The target was the anti-sigma factor antagonist from Rhodospirillales.

Target sequence, possibly one domain of the protein: MEKRGIQYRLADDGDHLTVALEGRLDFAAERQFQELLADLVVSRKRRVTFDLSGLSHIDSVGLGLLYIAREDLGKVNIALALLRPRETVLRMLELTETTKIFAITR

Starting nanobody, numbered sequentially along the chain: QVQLQESGGGLVQPGGSLRLSCAASGSISSFRGTGWYRQPPGKQREWVATISKSGKLFYADSVKGRFAISRDNAKNTVYLQMNDLKPEDTAVYYCNAELGDDESWGQGTQVTVSS

This is the structural model for those sequences.
């Protein structure tokens, strides 16, 4: 019984910003994710981490959103890392070799 | 083209407070982000604070907990409340608005914190 789309919380820690994502990163999340990304590109942080520990699902649309985020943040010199993907989300990242492209911490 | 005008600068004693205002000539709903920078004497301009289009707030470490950025969309105005001011905060403060790939800057307002 998961909520549609994503929810998120920001934790500002100096040069580093952590975004805790919860729910599903799929097509239904796209608008909210794009709004979040627009905020992040003006944040003036050197590093952003997406904490995926509350993420229950990701599909090909969601993976595309992560790659877009990495590209857009990179254009403004913000490094993007992923933290604590779990269960099916971790499996998807491994199967698509996304773990080779992003800095991922358990 | 958006024009920005800062106001509210002045001379203040250490520990004092000032509120800066930045009035925009156009709708601030077109801005991706609006914020404040400062240029201390003899130094490069440095970032202070940003409020995003969605209202998220971001601060430089040096001002976090002492400064508060806010905005009033009806008045097309962004504010910087500066508390517990220190001599290191002495600078010309500039308002900035980001419009996609373009930026707009105000002319600046002087803040002087006397020791």
């Amino acid at each position: 019984m998961e909520k549609r789309g994503i929810q998120y919380r920001l934790a500002d820690d100096g040069d580093h910003l952590t975004v805790a994502l919860e729910g599903r990163l799929d097509f239904a999340a796209e608008r909210q994710f794009q709004e979040l990304l627009a905020d992040l590109v003006v944040s003036r942080k050197r590093r952003v981490t997406f904490d995926l520990s509350g993420l229950s699902h990701i599909d090909s649309v969601g993976l595309g959103l992560l790659y877009i985020a990495r590209e857009d943040l990179g254009k403004v010199n913000i490094a993007l890392a992923l933290l604590r993907p779990r269960e099916t989300v971790l499996r998807m990242l491994e199967l698509t070799e996304t773990t080779k492209i992003f800095a991922i911490t358990r | 083209q958006v024009q920005l005008q800062e106001s509210g600068g002045g001379l203040v004693q250490p520990g004092g407070s000032l509120r800066l205002s930045c009035a925009a000539s156009g709708s601030i709903s077109s801005f991706r982000g609006t914020g404040w920078y400062r240029q201390p004497p003899g130094k490069q301009r440095e970032w202070v604070a940003t409020i995003s289009k969605s209202g998220k707030l971001f601060y430089a470490d040096s001002v976090k907990g002492r400064f508060a950025i806010s905005r009033d969309n009806a008045k097309n105005t962004v504010y910087l409340q500066m508390n517990d001011l220190k001599p290191e905060d002495t600078a010309v403060y500039y308002c900035n608005a980001e419009l996609g790939d373009d930026e707009s800057w105000g002319q600046g307002t002087q803040v002087t914190v006397s020791s």

Every structure and outcome described here came from a model's predictions, and none was measured in an experiment.

After S54H, in the binder's CDR2, the mutant showed a predicted gain in affinity over the starting design. S54 had made a hydrogen bond to D39, on a helix of the target. H54 kept a bond to D39, added another involving the backbone, and lay against both D39 and the target's E35. An imidazole ring can donate hydrogen bonds while covering more surface than a hydroxyl, which probably suited this acidic stretch. The mutant became the template, the design on which further edits were made.

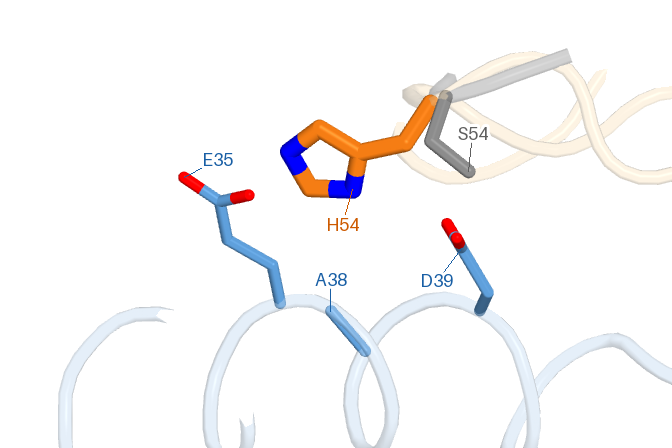
S54H beside target residues E35, A38 and D39, with the old side chain in gray, the new one in orange and the target's residues in blue. Throughout, dashed lines are the polar contacts of just the one model drawn; a bond that most other predictions lack is treated as absent in the text.

The F58R mutant, also in CDR2, was predicted to bind far less tightly than the template. F58 had rested against the target's L17, D39, S43 and K45, whereas with arginine the model found no reliable way to seat the binder. A flexible, charged side chain was presumably a poor substitute for a flat, nonpolar ring beside a leucine and a lysine. F58 was kept.

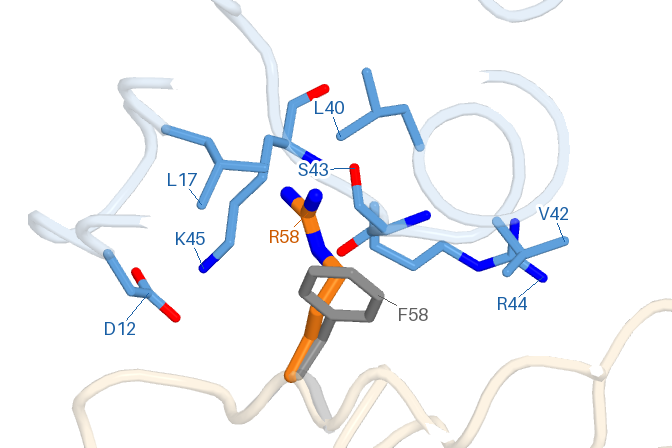
F58R overlaid on the template's pose, near target residues D12, L17, L40, V42, S43, R44 and K45.

S52Y appeared, in the model, to impair binding severely. The binder's S52, another CDR2 residue, had sat against the target's D39 and hydrogen bonded to it. With tyrosine, the placement of the binder became uncertain. Although tyrosine also carries a hydroxyl, it holds it at the far end of a large ring, for which there was probably no room. The edit was dropped.

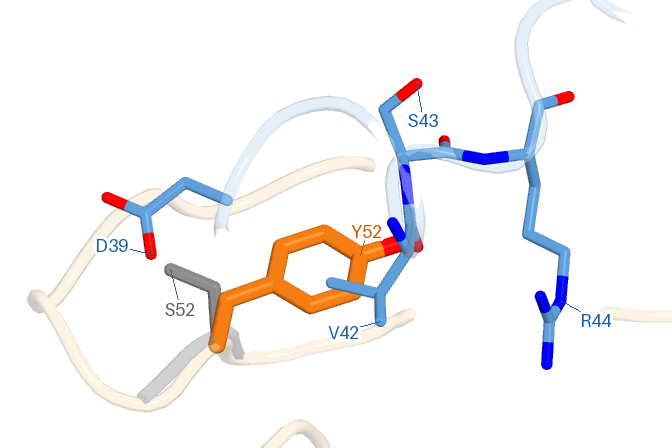
S52Y overlaid on the template's pose, near target residues D39, V42, S43 and R44.

Mutant S52R, assessed against the target, gave a large loss in predicted affinity. Arginine could in principle have replaced serine's hydrogen bond to the target's D39 with a salt bridge, but no dependable complex emerged. A complementary charge seemed unable to make up for a long side chain so close to the helix, and the template stood.

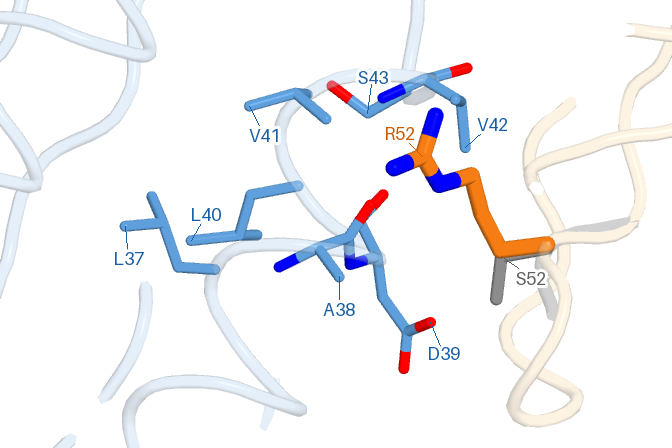
S52R overlaid on the template's pose, near the target stretch from L37 to S43.

Swapping in R32H, in CDR1, left the nanobody a weaker predicted binder. R32 had leaned on the target's V42, which H32 only grazed. The aliphatic stem of arginine can serve as a nonpolar surface, and the shorter histidine may have lacked the reach to cover the valine. R32 was retained.

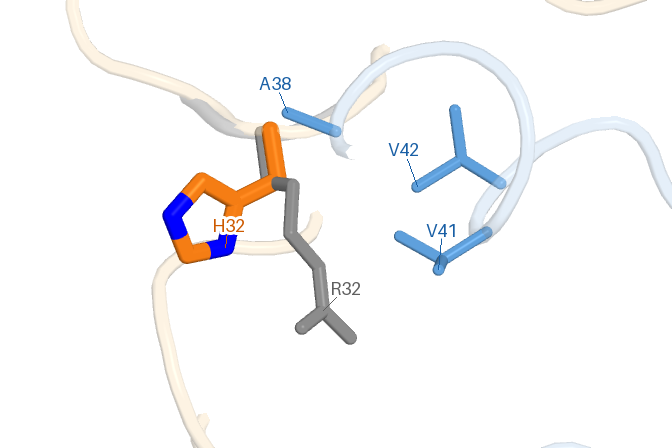
R32H beside target residues A38, V41 and V42.

After Y59R, at the end of CDR2, the binder showed a computed loss in affinity relative to the template. Tyrosine and arginine alike made only glancing contact with the target's D12 and K45, so the direct contacts did not explain the result. The binder's K64 did lose its salt bridge to D12, which may point to a shift at this edge of the interface. The edit was not carried forward.

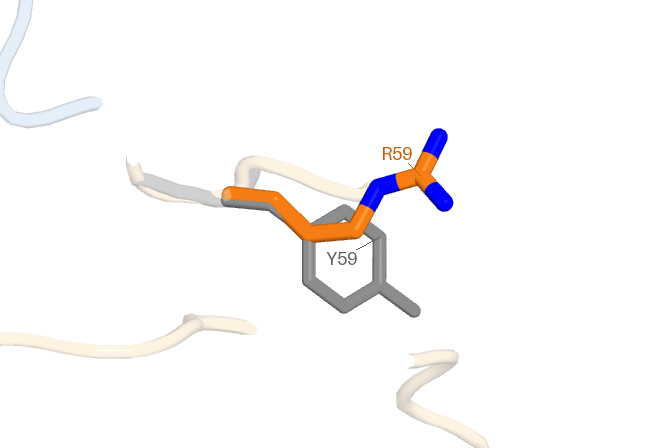
Y59R, with no target residue close enough to be drawn.

The K56N mutant, in CDR2, was predicted to bind more tightly than the template. K56 had formed a salt bridge with the target's D39, hydrogen bonded to Y8, and lain against Y8, L10 and D39. N56 gave up the charge but hydrogen bonded to both Y8 and D39 while staying against L10. Elsewhere on the binder, F58 reached the target's L10 and Y59 gained a backbone hydrogen bond to D12, although T50 lost touch with V42. The shorter side chain may have let CDR2 settle closer to the target's strand residues. K56N joined S54H in the template.

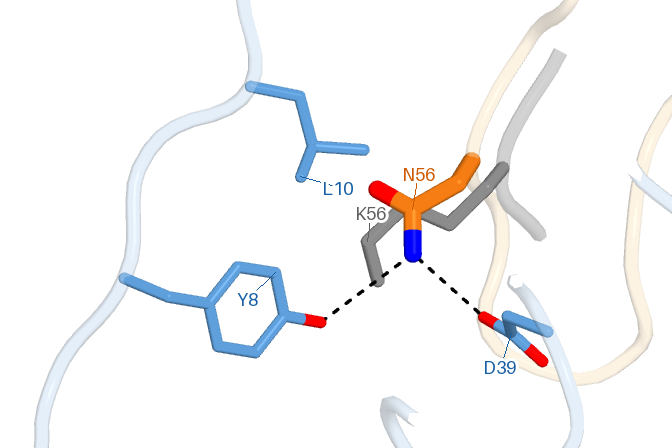
K56N beside target residues Y8, L10 and D39.

H54S, a return to the starting residue, appeared to impair the modelled binding. S54 still hydrogen bonded to the target's D39, but the ring's contacts with E35 and D39 were gone, as was its bond to the E35 backbone. The binder's T50 regained the target's V42, without making up the difference. This suggested that the value of histidine lay in its extra coverage of the helix, and H54 stayed.

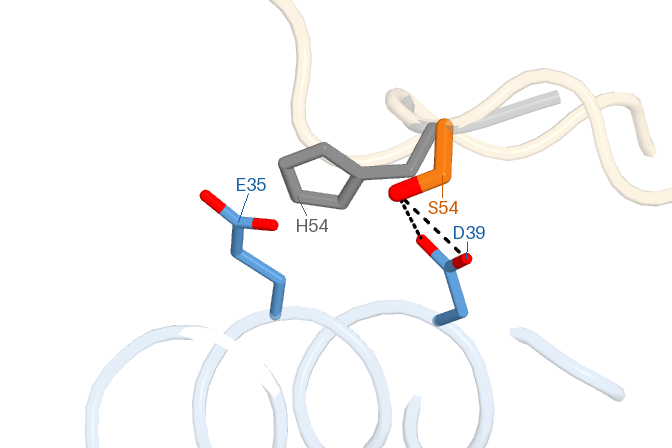
H54S beside target residues E35 and D39.

Mutant N56F, set against the template, gave a large loss in computed affinity. F56 lay against the target's Y8, L10 and D39 but could not make asparagine's side-chain hydrogen bonds to Y8 and D39. The binder's H54 also lost its bond to the E35 backbone, and Y59 its backbone bond to D12. Changes on both sides of the edit suggested that the bulky ring had nudged the loop out of place. N56 was kept.

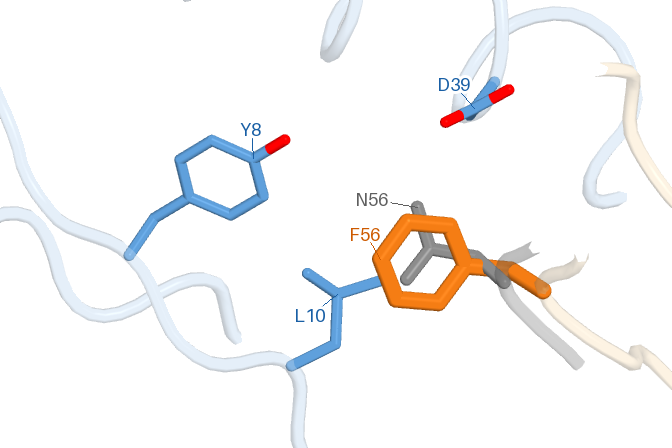
N56F beside target residues Y8, L10 and D39.

Swapping in F58H left the nanobody a much weaker binder in the prediction. F58 had been nestled among the target's L10, L17, D39, S43 and K45, and the histidine mutant could not be placed with any certainty. Histidine is aromatic but smaller and more polar, so a ring alone was apparently not enough beside the two leucines. The template was unchanged.

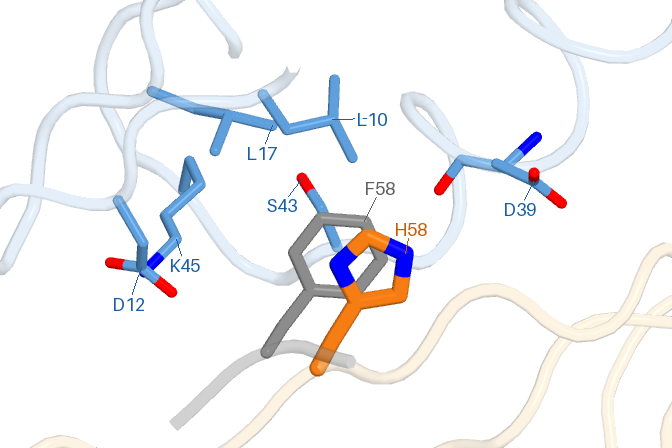
F58H beside target residues L10, D12, L17, D39, S43 and K45.

After S52N, the binder showed a steep predicted loss in affinity relative to the template. Serine's snug, hydrogen-bonded contact with the target's D39 gave way to a complex the model could not resolve. Asparagine is a good hydrogen bond donor and only modestly larger than serine, so the space here was probably very tight. The edit was discarded.

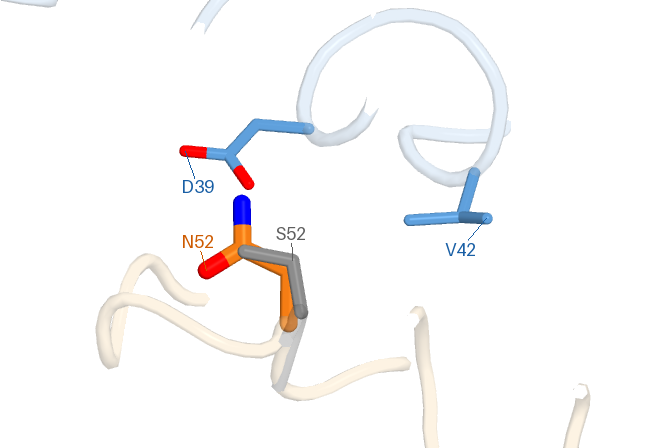
S52N beside target residues D39 and V42.

The S52A mutant was computed to bind more tightly than the template. A52 remained against the target's D39 but had no hydroxyl with which to bond to it. In exchange, the binder's K53, G55 and N56 each gained a backbone hydrogen bond to D39. Removing the hydroxyl probably let the CDR2 turn close around the aspartate, with main-chain amides as its partners. That reading also fitted the losses with tyrosine, arginine and asparagine, all of which needed more room. S52A entered the template alongside S54H and K56N.

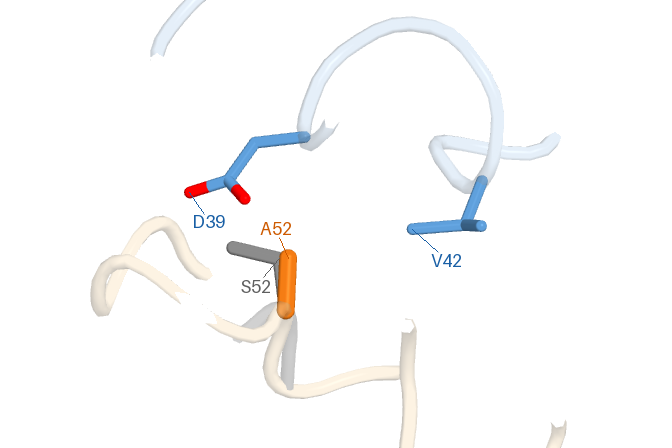
S52A beside target residues D39 and V42.

E98R, in CDR3, appeared to have no real effect on predicted binding. E98 had formed a salt bridge with the target's R44, while R98 made no lasting contact with the target. Since even a charge reversal was tolerated, the bridge probably contributed little, as is common for ion pairs exposed to water. The template kept E98.

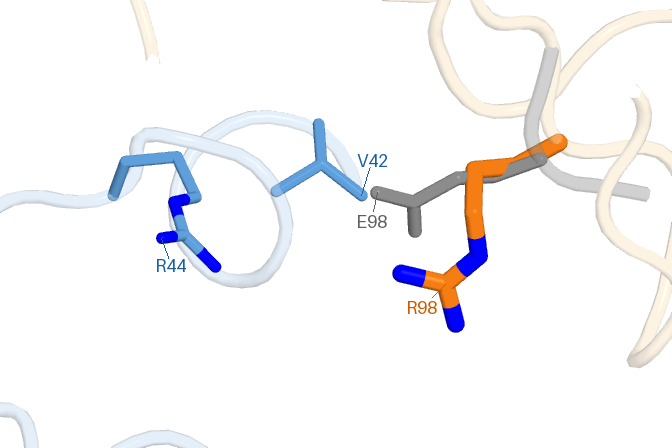
E98R beside target residues V42 and R44.

Mutant N56I, compared with the template, gave essentially no change in predicted affinity. I56 lost the side-chain hydrogen bonds to the target's Y8 and D39, but it fitted against Y8, L10 and D39 and preserved the backbone bond to D39. The binder's F58 shifted from the target's L10 and L17 toward V42, and Y59 lost its backbone bond to D12. The binder's K64 gained a salt bridge to D12 while coming close to the like charge of K45. Because isoleucine was tolerated where phenylalanine was not, compactness seemed to matter more than polarity at position 56. N56 remained in the template.

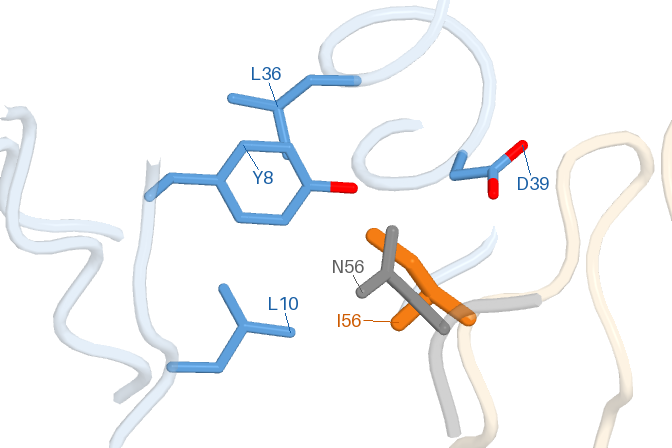
N56I beside target residues Y8, L10, L36 and D39.

Swapping in H54S, this time with A52 present, again left a weaker predicted binder. S54 held its hydrogen bonds to the target's D39 but lost histidine's contacts with E35 and its packing against the aspartate. The backbone bonds from the binder's K53, G55 and N56 to D39 also disappeared, while R32 picked up the target's V42. H54 therefore seemed to help hold the whole turn in its binding shape, and it was retained.

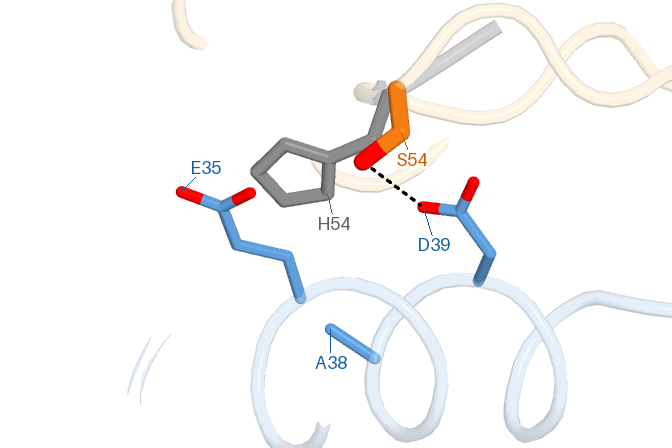
H54S beside target residues E35, A38 and D39.

After N56R, the binder showed a large computed loss in affinity relative to the template. R56 formed a salt bridge with the target's D39 and touched L10 and L36, but the hydrogen bond to Y8 was gone. The binder's K53 and Y59 lost their backbone bonds to D39 and D12 respectively, and F58 drew away from L10. As with lysine, a long cation seemed to cost more in the fit of the loop than its ion pair returned. The edit was set aside.

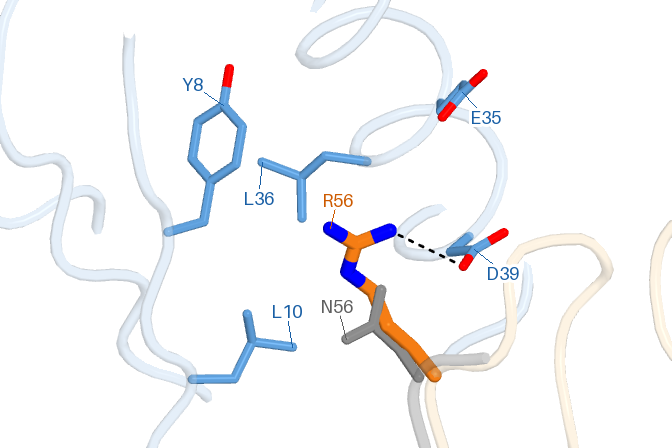
N56R beside target residues Y8, L10, E35, L36 and D39.

The F58L mutant was predicted to bind far less tightly than the template. F58 had spanned the target's L10, L17, D39, L40 and S43, whereas L58 reached only L17 and S43. The binder's K53 and Y59 also lost their backbone bonds to D39 and D12. Leucine is hydrophobic, but it apparently lacked the breadth to fill this site between strand and helix. F58 stayed.

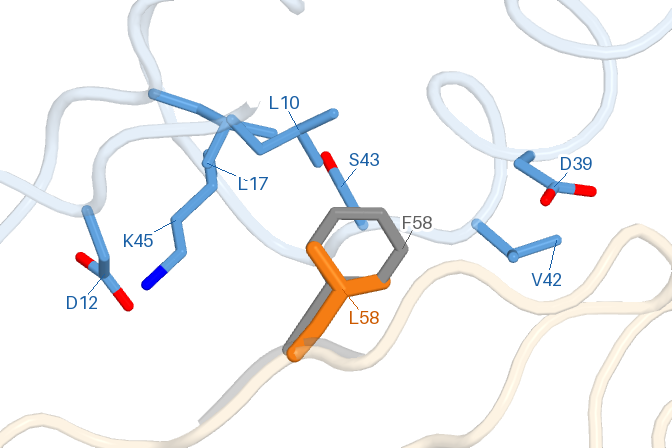
F58L beside target residues L10, D12, L17, D39, V42, S43 and K45.

F58P appeared to impair the modelled binding severely. The phenyl ring's contacts with the target's L10, L17, D39, L40 and S43 were replaced by no trustworthy binding arrangement. Proline probably left the site largely empty, and its constrained backbone, which lacks an amide hydrogen, may also have distorted the binder's strand. The template was left as it was.

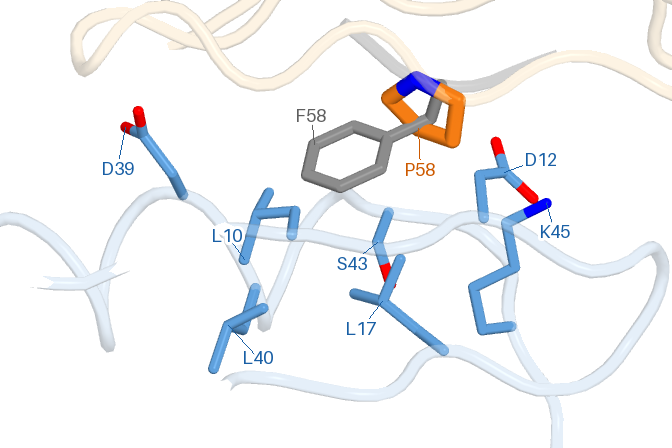
F58P overlaid on the template's pose, near target residues L10, D12, L17, D39, L40, S43 and K45.

Mutant F58W, assessed against the target, gave about the same predicted affinity as the template. W58 kept all of phenylalanine's partners, added the target's V42, and hydrogen bonded to the D39 backbone. The binder's T50 also reached V42, and K64 gained a salt bridge to D12, though near the like charge of K45. Against this, the binder's N56 lost L10, and Y59 lost its backbone bonds to D12 and K45. The indole seemed to supply the broad aromatic face this site needed, with its gains offset by adjustments nearby. F58 was kept.

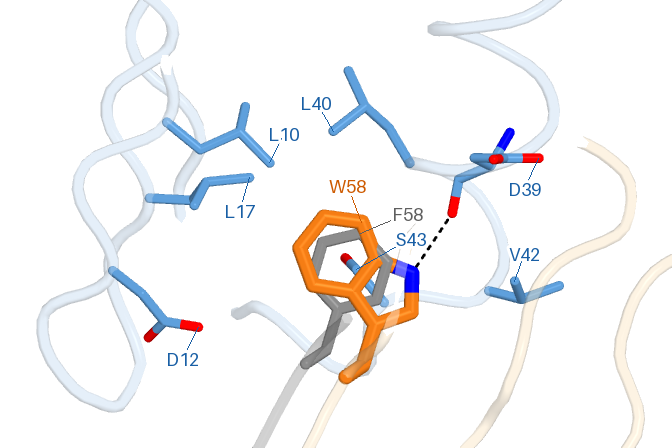
F58W beside target residues L10, D12, L17, D39, L40, V42 and S43.

The best design overall carried S52A, S54H and K56N, all in CDR2. It was predicted to bind far better than the starting nanobody, and its interface was modelled with confidence.

Final sequence: QVQLQESGGGLVQPGGSLRLSCAASGSISSFRGTGWYRQPPGKQREWVATIAKHGNLFYADSVKGRFAISRDNAKNTVYLQMNDLKPEDTAVYYCNAELGDDESWGQGTQVTVSS

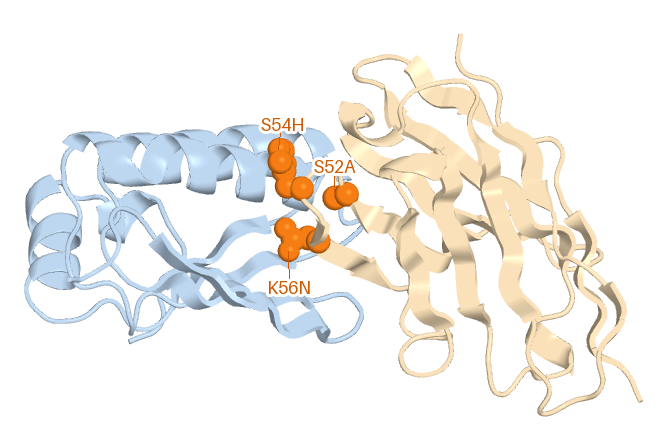
The whole final complex, with the target in pale blue, the binder in pale orange and the side chains that differ from the start as orange spheres.

The predictions favored a binder that wrapped the target's D39 in a compact CDR2 turn, rich in backbone hydrogen bonds. Binder position 52 needed a very small side chain, with alanine preferred to serine. Position 54 did better with histidine, which also covered the target's E35. Position 56, facing the target's Y8 and L10, suited a compact residue, either asparagine or isoleucine. Position 58 needed a large hydrophobic aromatic, phenylalanine or tryptophan, against the target's L10, L17, L40 and S43.

Around that core, the predictions favored keeping the binder's R32 and Y59, though each was compared with only one alternative, while E98 seemed dispensable. The framework contacts of Y37 and W47 with the target's R44, D61 with G14, and K64 with D12 were not tested by edits at those positions. The choices to avoid were anything larger than serine at 52, long or bulky residues at 56, and smaller, polar or charged replacements at 58. Positive charge placed next to D39 did not pay off in the model, which consistently preferred a close, neutral fit.